# Editing a minibinder against arsenate reductase

The target is bacterial arsenate reductase: MILLHNPRCSKSRQALAILEERGCDFQTRLYLEEPLSKSELQEILGFLSMEPSELVRKGEQAYKDGNLKSSTEEEILDAMLIEPKLIERPILVVSGKAVVGRPPENVLELIS

The starting binder is: QSEALREFEALARRILAELRRRHPGARIRYVFEVRDGIARFIVALIEPDGRSRILILRPKVPSGRDVEGFFTDRARAQ

Computed backbone of the complex, before any changes:
């Protein structure tokens, strides 16, 4: 069980608190400091059943500056790998499943 | 490998060197990949304050013209 966590994000902190309150044994991945490999991100997208364009944070200046709305899915994937701020968060990953914690309570789907 | 691939690799190296000169405090991460004769070069320029920009380059034939245009128009919005 791994939580992809951004401590500066309120939704990410709330998801962390839910896991702690439930006594879950989990690892926290600070993905902004330890970026995901391509294979890791592709695997997570597969668990989420999402294309890169569905996971990318469209409000980021980097999304706008890179004109990512006109980019291919593979280009958006690569952009998320080299600039992890583009990745929507938090994400809980458990045994071949994943969920975006928006709202944070969505993490309960994987821990019951 | 083709001569076009070697020219594109040389262009990518020049772009990275120029970005390092223009933005000495910034981190630079990139993807460079050629598949089926189509080159991809994607650069993230990450400033010390956390601001970042994504630059996507898709030249049909790498050239010095692309490098010059890149540094005047794309390296930083001004």
């Amino acid at each position: 069980m791994i939580l992809l966590h951004n401590p500066r994000c309120s939704k990410s902190r709330q998801a962390l608190a839910i896991l702690e309150e439930r006594g879950c044994d989990f690892q926290t991945r600070l993905y902004l400091e330890e970026p995901l490999s391509k294979s890791e991100l592709q695997e997570i997208l597969g668990f989420l059943s999402m294309e890169p364009s569905e996971l990318v944070r469209k409000g980021e200046q980097a999304y706008k500056d890179g004109n990512l709305k006109s980019s291919t899915e593979e280009e958006i994937l690569d952009a998320m790998l080299i600039e992890p701020k583009l990745i929507e968060r938090p994400i809980l990953v458990v045994s071949g499943k994943a969920v975006v914690g928006r709202p944070p309570e969505n993490v309960l789907e994987l821990i019951s | 490998q083709s001569e076009a691939l070697r020219e594109f690799e040389a262009l990518a190296r020049r772009i990275l060197a120029e970005l390092r000169r223009r933005h000495p405090g910034a981190r630079i991460r990139y993807v460079f990949e050629v598949r089926d004769g189509i080159a991809r070069f994607i650069v993230a320029l990450i400033e010390p304050d956390g601001r970042s920009r994504i630059l996507i380059l898709r030249p049909k034939v790498p050239s010095g013209r692309d490098v010059e245009g890149f540094f005047t128009d794309r390296a930083r919005a001004q």

All structures and outcomes here are computed predictions, untested in the lab.

1. Q: What does R29K+Y30T do to the binder's first strand? A: It ranks worse than the starting sequence. R29 rests on target I82, hydrogen-bonds to its backbone and forms a salt bridge with target E83, while Y30 only grazes I82. Lysine keeps the charge but may not reproduce arginine's hydrogen bonding, though the mutant's placement is too uncertain to tell.

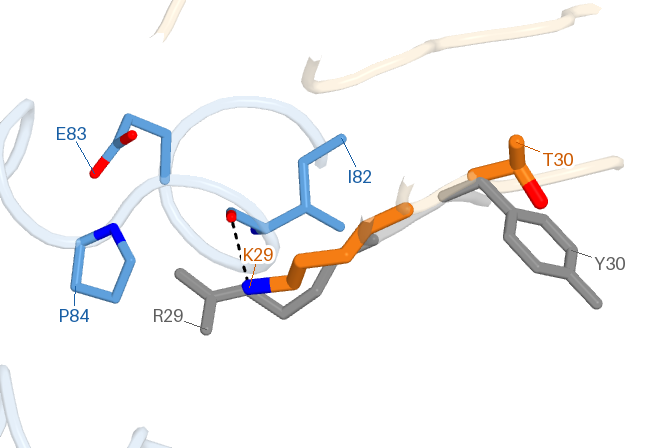
R29K+Y30T near target I82, E83 and P84, with old side chains in gray, new ones in orange and target residues in blue. These views use one predicted model apiece and draw its polar contacts as dashes; some don't hold up in repeat predictions, and the text doesn't count them.

2. Q: How does Y30W+A44V, which enlarges two side chains, fare? A: This is a predicted loss. A44, on the binder's second strand, sits against target I82, where there may be little room for valine. The mutant has no reliable pose, and the tryptophan could equally be responsible.

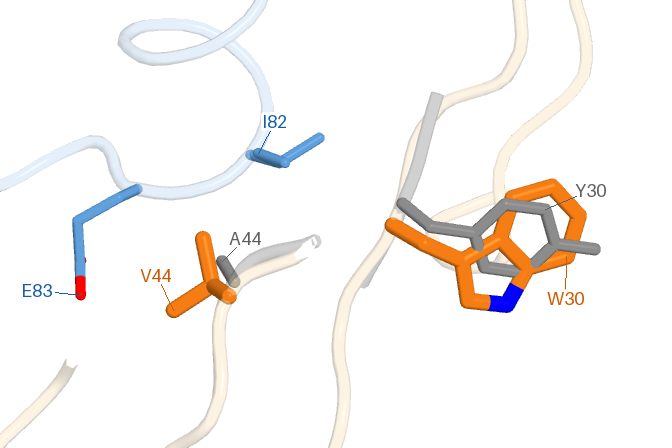
Y30W+A44V beside target I82 and E83.

3. Q: What comes of R29E+I42A+S52A? A: It ranks far worse, with no clear binding arrangement. The edits reverse the charge facing target E83, remove the S52 hydroxyl that bonds to that glutamate, and shorten I42, which lies against target E75, D78 and I82. Any of these could contribute.

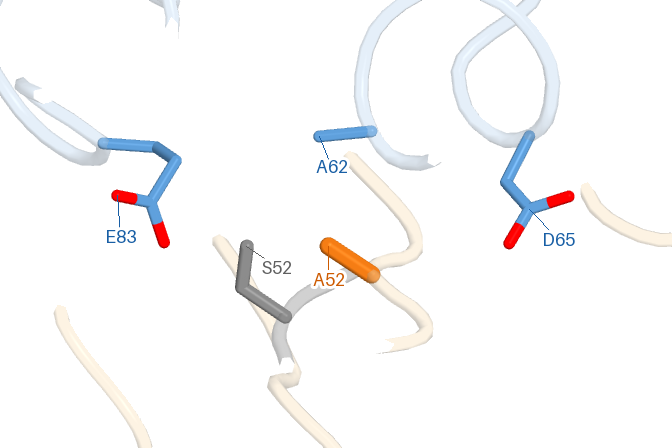
S52A with target A62, D65 and E83.

4. Q: How does E33K+V43I+I56K compare? A: It ranks about level, so the parent sequence stays. K33 replaces a repulsion from target D78 with salt bridges to E74 and D78, but approaches the target's positive K38. K56 trades packing on target E75 for hydrogen bonds to S71 and the G66 and N67 backbone, while binder position 43 stays peripheral. Binder R40 loses its own bridges to E74 and D78, so the changes may cancel.

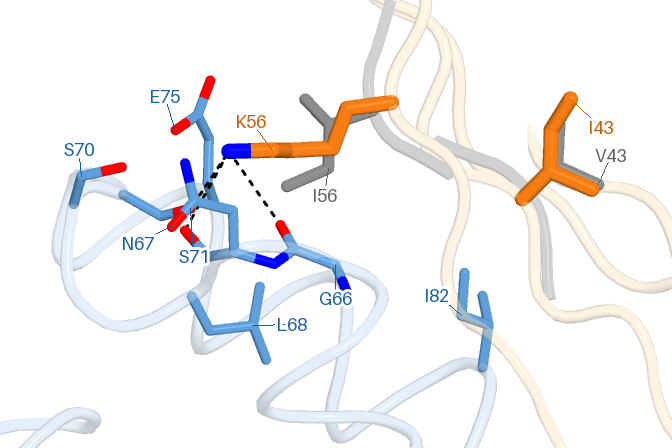
I56K and V43I with target G66, N67, S71, E75 and I82.

5. Q: What happens with Y30F+I56A? A: The predicted loss is large. I56, on the binder's third strand, leans on target E75, which alanine may be too short to reach. Without a trustworthy pose, or either edit tested alone, the cause remains open.

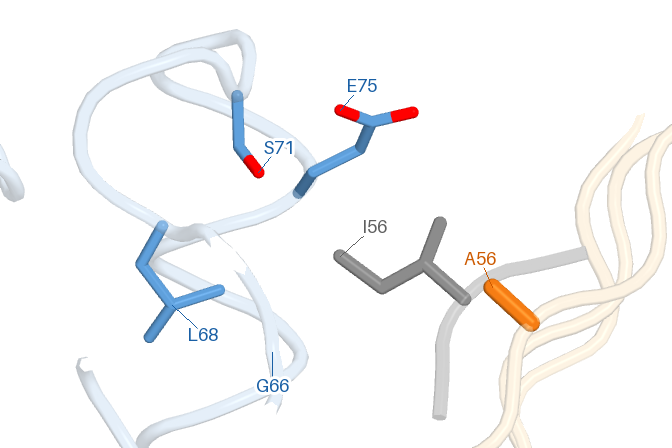
I56A, overlaid on the parent sequence's pose, near target G66, L68, S71 and E75.

6. Q: Where does R40N+V43L land? A: It ranks worse and cannot be placed with confidence. R40 forms salt bridges with target E74 and D78, whereas V43 hardly reaches the target. Short, neutral asparagine probably suits this acidic patch less well, although V43L may also matter.

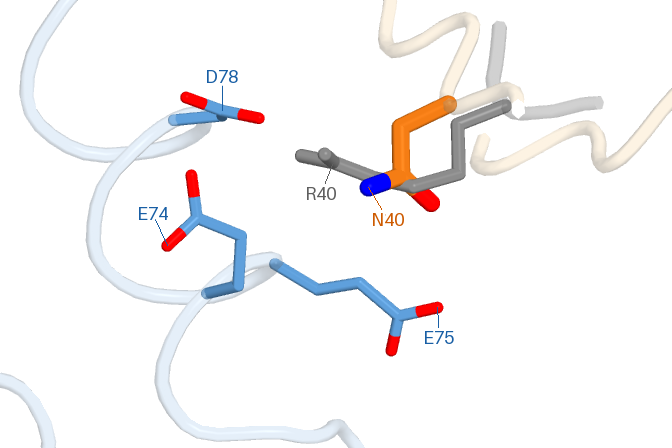
R40N beside target E74, E75 and D78.

7. Q: What about E33D+I42Y? A: This mutant ranks far worse, and its contacts are unresolved. Aspartate retains the negative charge that sat near target D78. Tyrosine may be too bulky for the space I42 fills against target E75, D78 and I82.

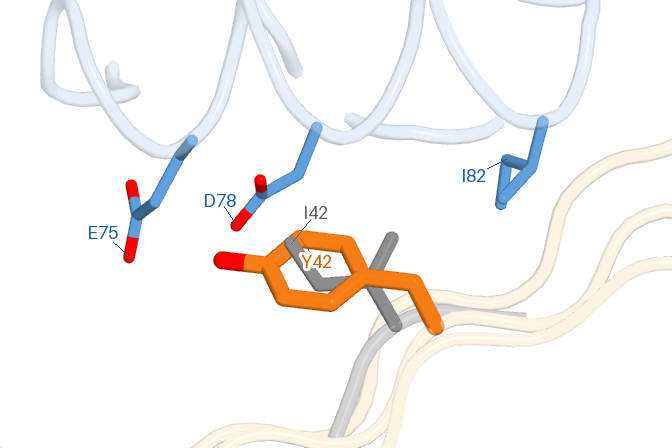
I42Y with target E75, D78 and I82.

8. Q: How does the third strand respond to G50S+S52P+R58N? A: A large predicted loss follows, with no dependable pose. In the parent sequence, the G50 backbone hydrogen-bonds to target K85, S52 bonds to target E83, and R58 pairs with target E75. The edits remove the hydroxyl and the charge, and proline may also distort the strand.

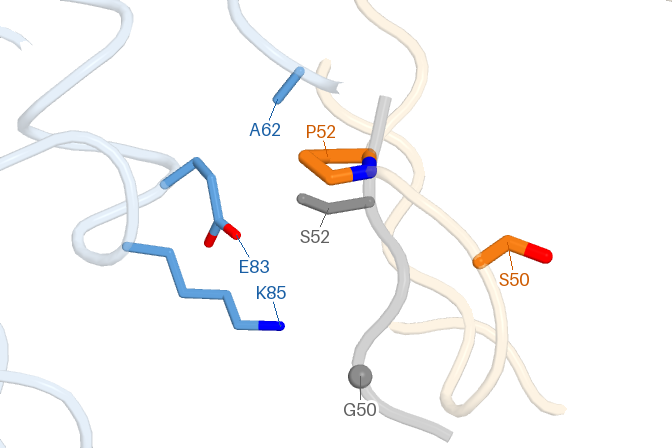
S52P and G50S, overlaid on the parent sequence's pose, near target A62, E83 and K85.

9. Q: What is the effect of P59Q+K60A? A: It ranks far better and becomes the parent sequence. Neither position holds a steady contact with the target, before or after. Elsewhere, binder R40 shifts its salt bridging from target E74 and D78 to E75, and packs there too. Removing proline might make the third strand more regular, but the contacts alone do not explain the gain.

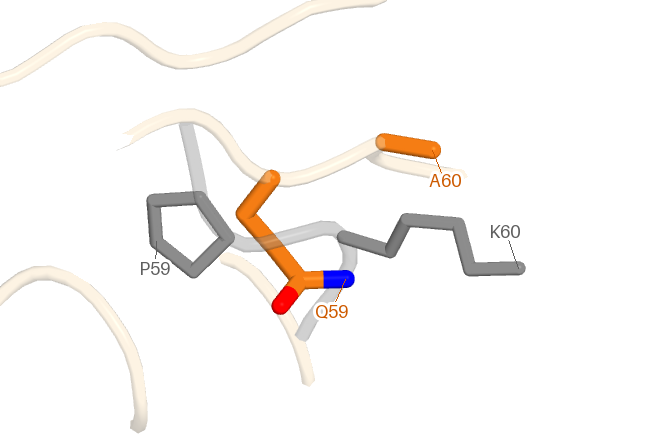
P59Q+K60A, with no target residue close enough to draw.

10. Q: How does I42T+R53Y do? A: It ranks worse. T42 still meets target D78 and I82 but no longer packs against E75, and Y53 only skims the target. Binder R40 also loses its bridge to E75, and binder I54 its packing on target G66. Smaller, more polar threonine may support this patch less well.

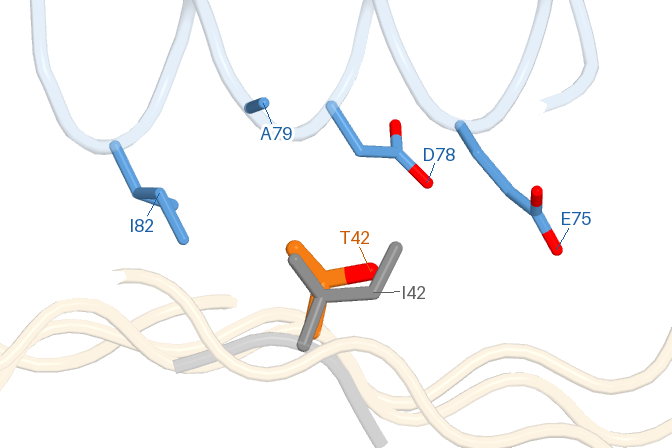
I42T among target E75, D78, A79 and I82.

11. Q: What does E33S+R65E+D73E bring? A: It brings a predicted gain, and all three edits join the parent sequence. S33 makes no lasting contact, but it removes a negative charge from beside target D78. Binder positions 65 and 73 have no steady contacts either way. Less repulsion is plausible but unproven: E33S is not isolated, and the mutant containing E33K also removed that charge yet only ranked level.

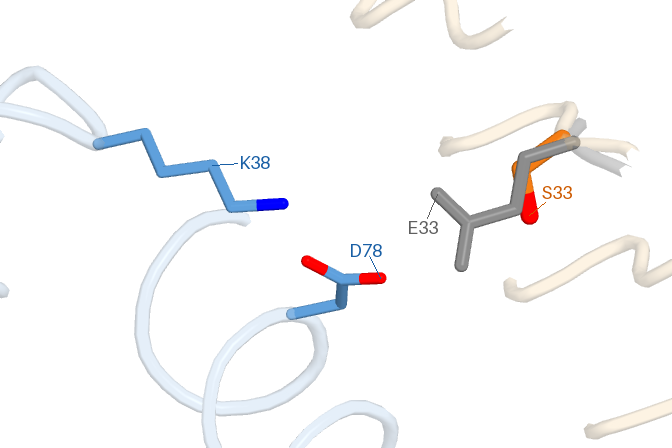
E33S near target K38 and D78.

12. Q: Where does I46V+I54V+R58H rank? A: Far worse than the parent sequence. I54 nestles against target A62, G66, I82 and L86, whereas V54 keeps only G66, adding a backbone hydrogen bond there. H58 gives up the salt bridge to target E75, and binder position 46 remains marginal. Reduced packing and lost charge pairing are both likely costs.

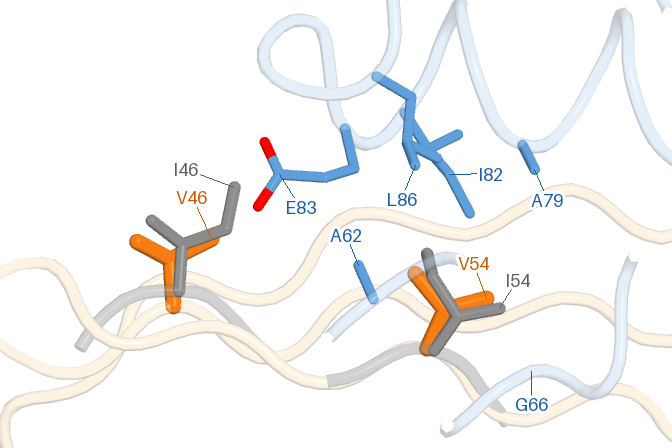
I54V and I46V with target A62, G66, I82, E83 and L86.

13. Q: What results from I42E+V43Y+R58H? A: The result is a large predicted loss, and the binder's position is uncertain. Glutamate puts a negative charge where I42 packed against target E75 and I82, while mostly neutral histidine replaces an arginine paired with E75. Both seem poorly matched to an acidic surface, and the part played by V43Y is unknown.

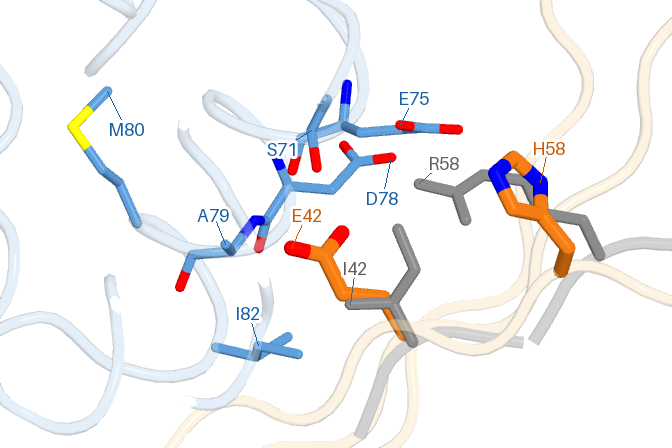
I42E and R58H, overlaid on the parent sequence's pose, near target E75, D78 and I82.

14. Q: How does R29E+Y30P+I54V turn out? A: It ranks far worse. E29 still touches target I82 but loses arginine's packing on target P35 and its hydrogen bonds to the L81 and I82 backbone. V54 again retains only target G66. P30 makes no steady contact and may disturb the first strand, so each edit is a possible cause.

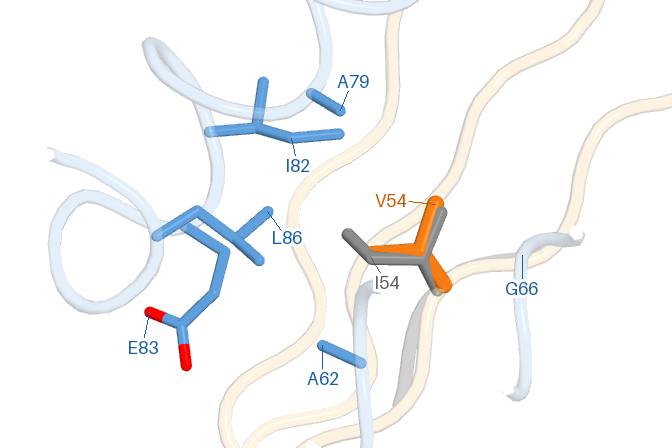
I54V beside target A62, G66, I82 and L86.

15. Q: What does E3R+F70P do? A: The ranking is essentially unchanged, and the edits are not kept. Neither position, in the binder's helix and fourth strand respectively, engages the target consistently before or after, which may explain the tolerance. Binder I56 regains packing on target E75 without evident benefit.

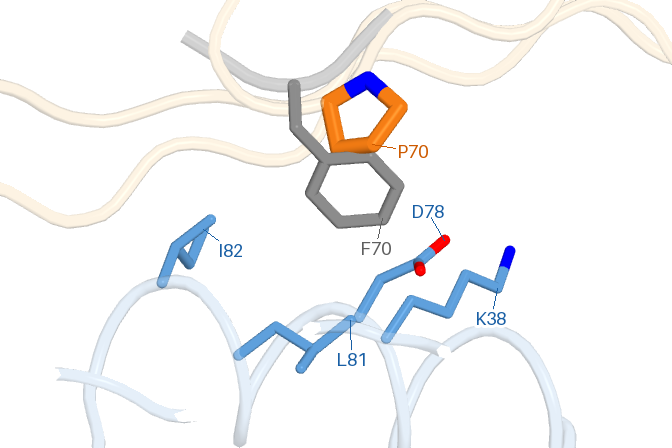
F70P with target K38, D78, L81 and I82.

16. Q: How does V31E+R53F measure up? A: The mutant shows a large predicted loss. V31 lies against target D78, but E31 scarcely reaches it, plausibly because the two acids repel. New packing of F53 on target D65, binder I54 on target A79 and binder I56 on target E75 does not rescue the design.

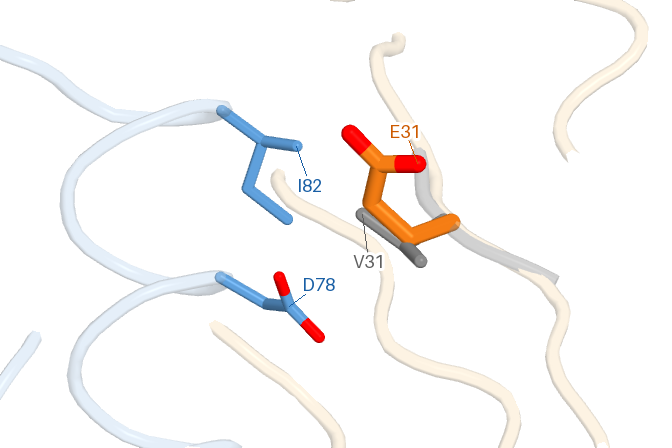
V31E near target D78 and I82.

17. Q: What follows from V43A+R53Y+E68L? A: It ranks worse. Before and after, binder positions 43 and 53 only brush the target, and position 68 has no steady contact. Binder R35 is no longer near target K38, which should ease repulsion, so the contacts leave this loss unexplained.

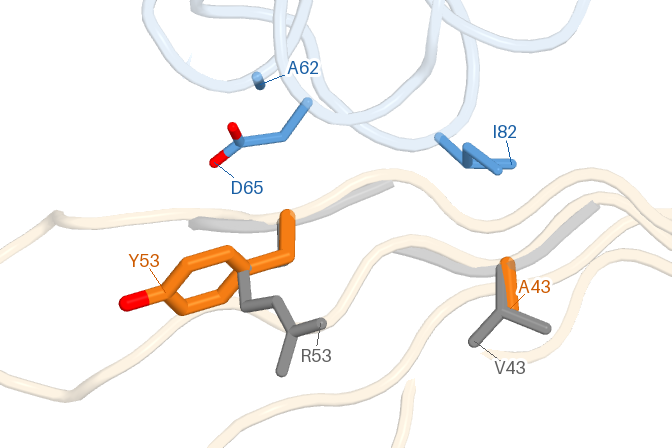
R53Y and V43A with target A62, D65 and I82.

The best design is mutant 11, which carries E33S+P59Q+K60A+R65E+D73E, ranks far better than the start and has a confidently predicted interface: QSEALREFEALARRILAELRRRHPGARIRYVFSVRDGIARFIVALIEPDGRSRILILRQAVPSGEDVEGFFTERARAQ

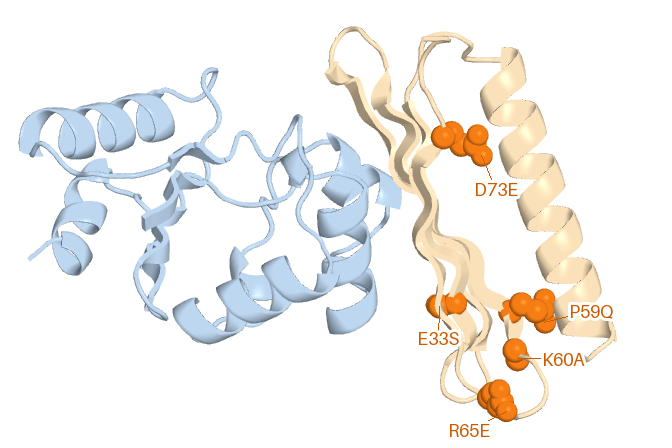
The final complex, with the target in pale blue, the binder in pale orange and side chains that differ from the start as orange spheres.

The predictions favor a binder whose strands cover target I82 with nonpolar side chains: isoleucine at binder positions 42 and 54 and alanine at 44, with V31 resting on target D78. Around that center, they favor binder R40 and R58 pairing with target E75, binder R29 bonding to the target backbone at L81 and I82, and binder S52 and G50 bonding to target E83 and K85 respectively.

Both predicted gains leave those residues intact and change positions with little direct contact, including a strand proline and an acid near target D78. The models suggest avoiding acids at binder positions 29, 31 and 42, shortening either key isoleucine, and replacing R29, R40 or R58. Every mutant with an edit at binder position 30 or an aromatic residue at 53 also ranks worse. Because the edits always come in groups, each single-position preference is an inference.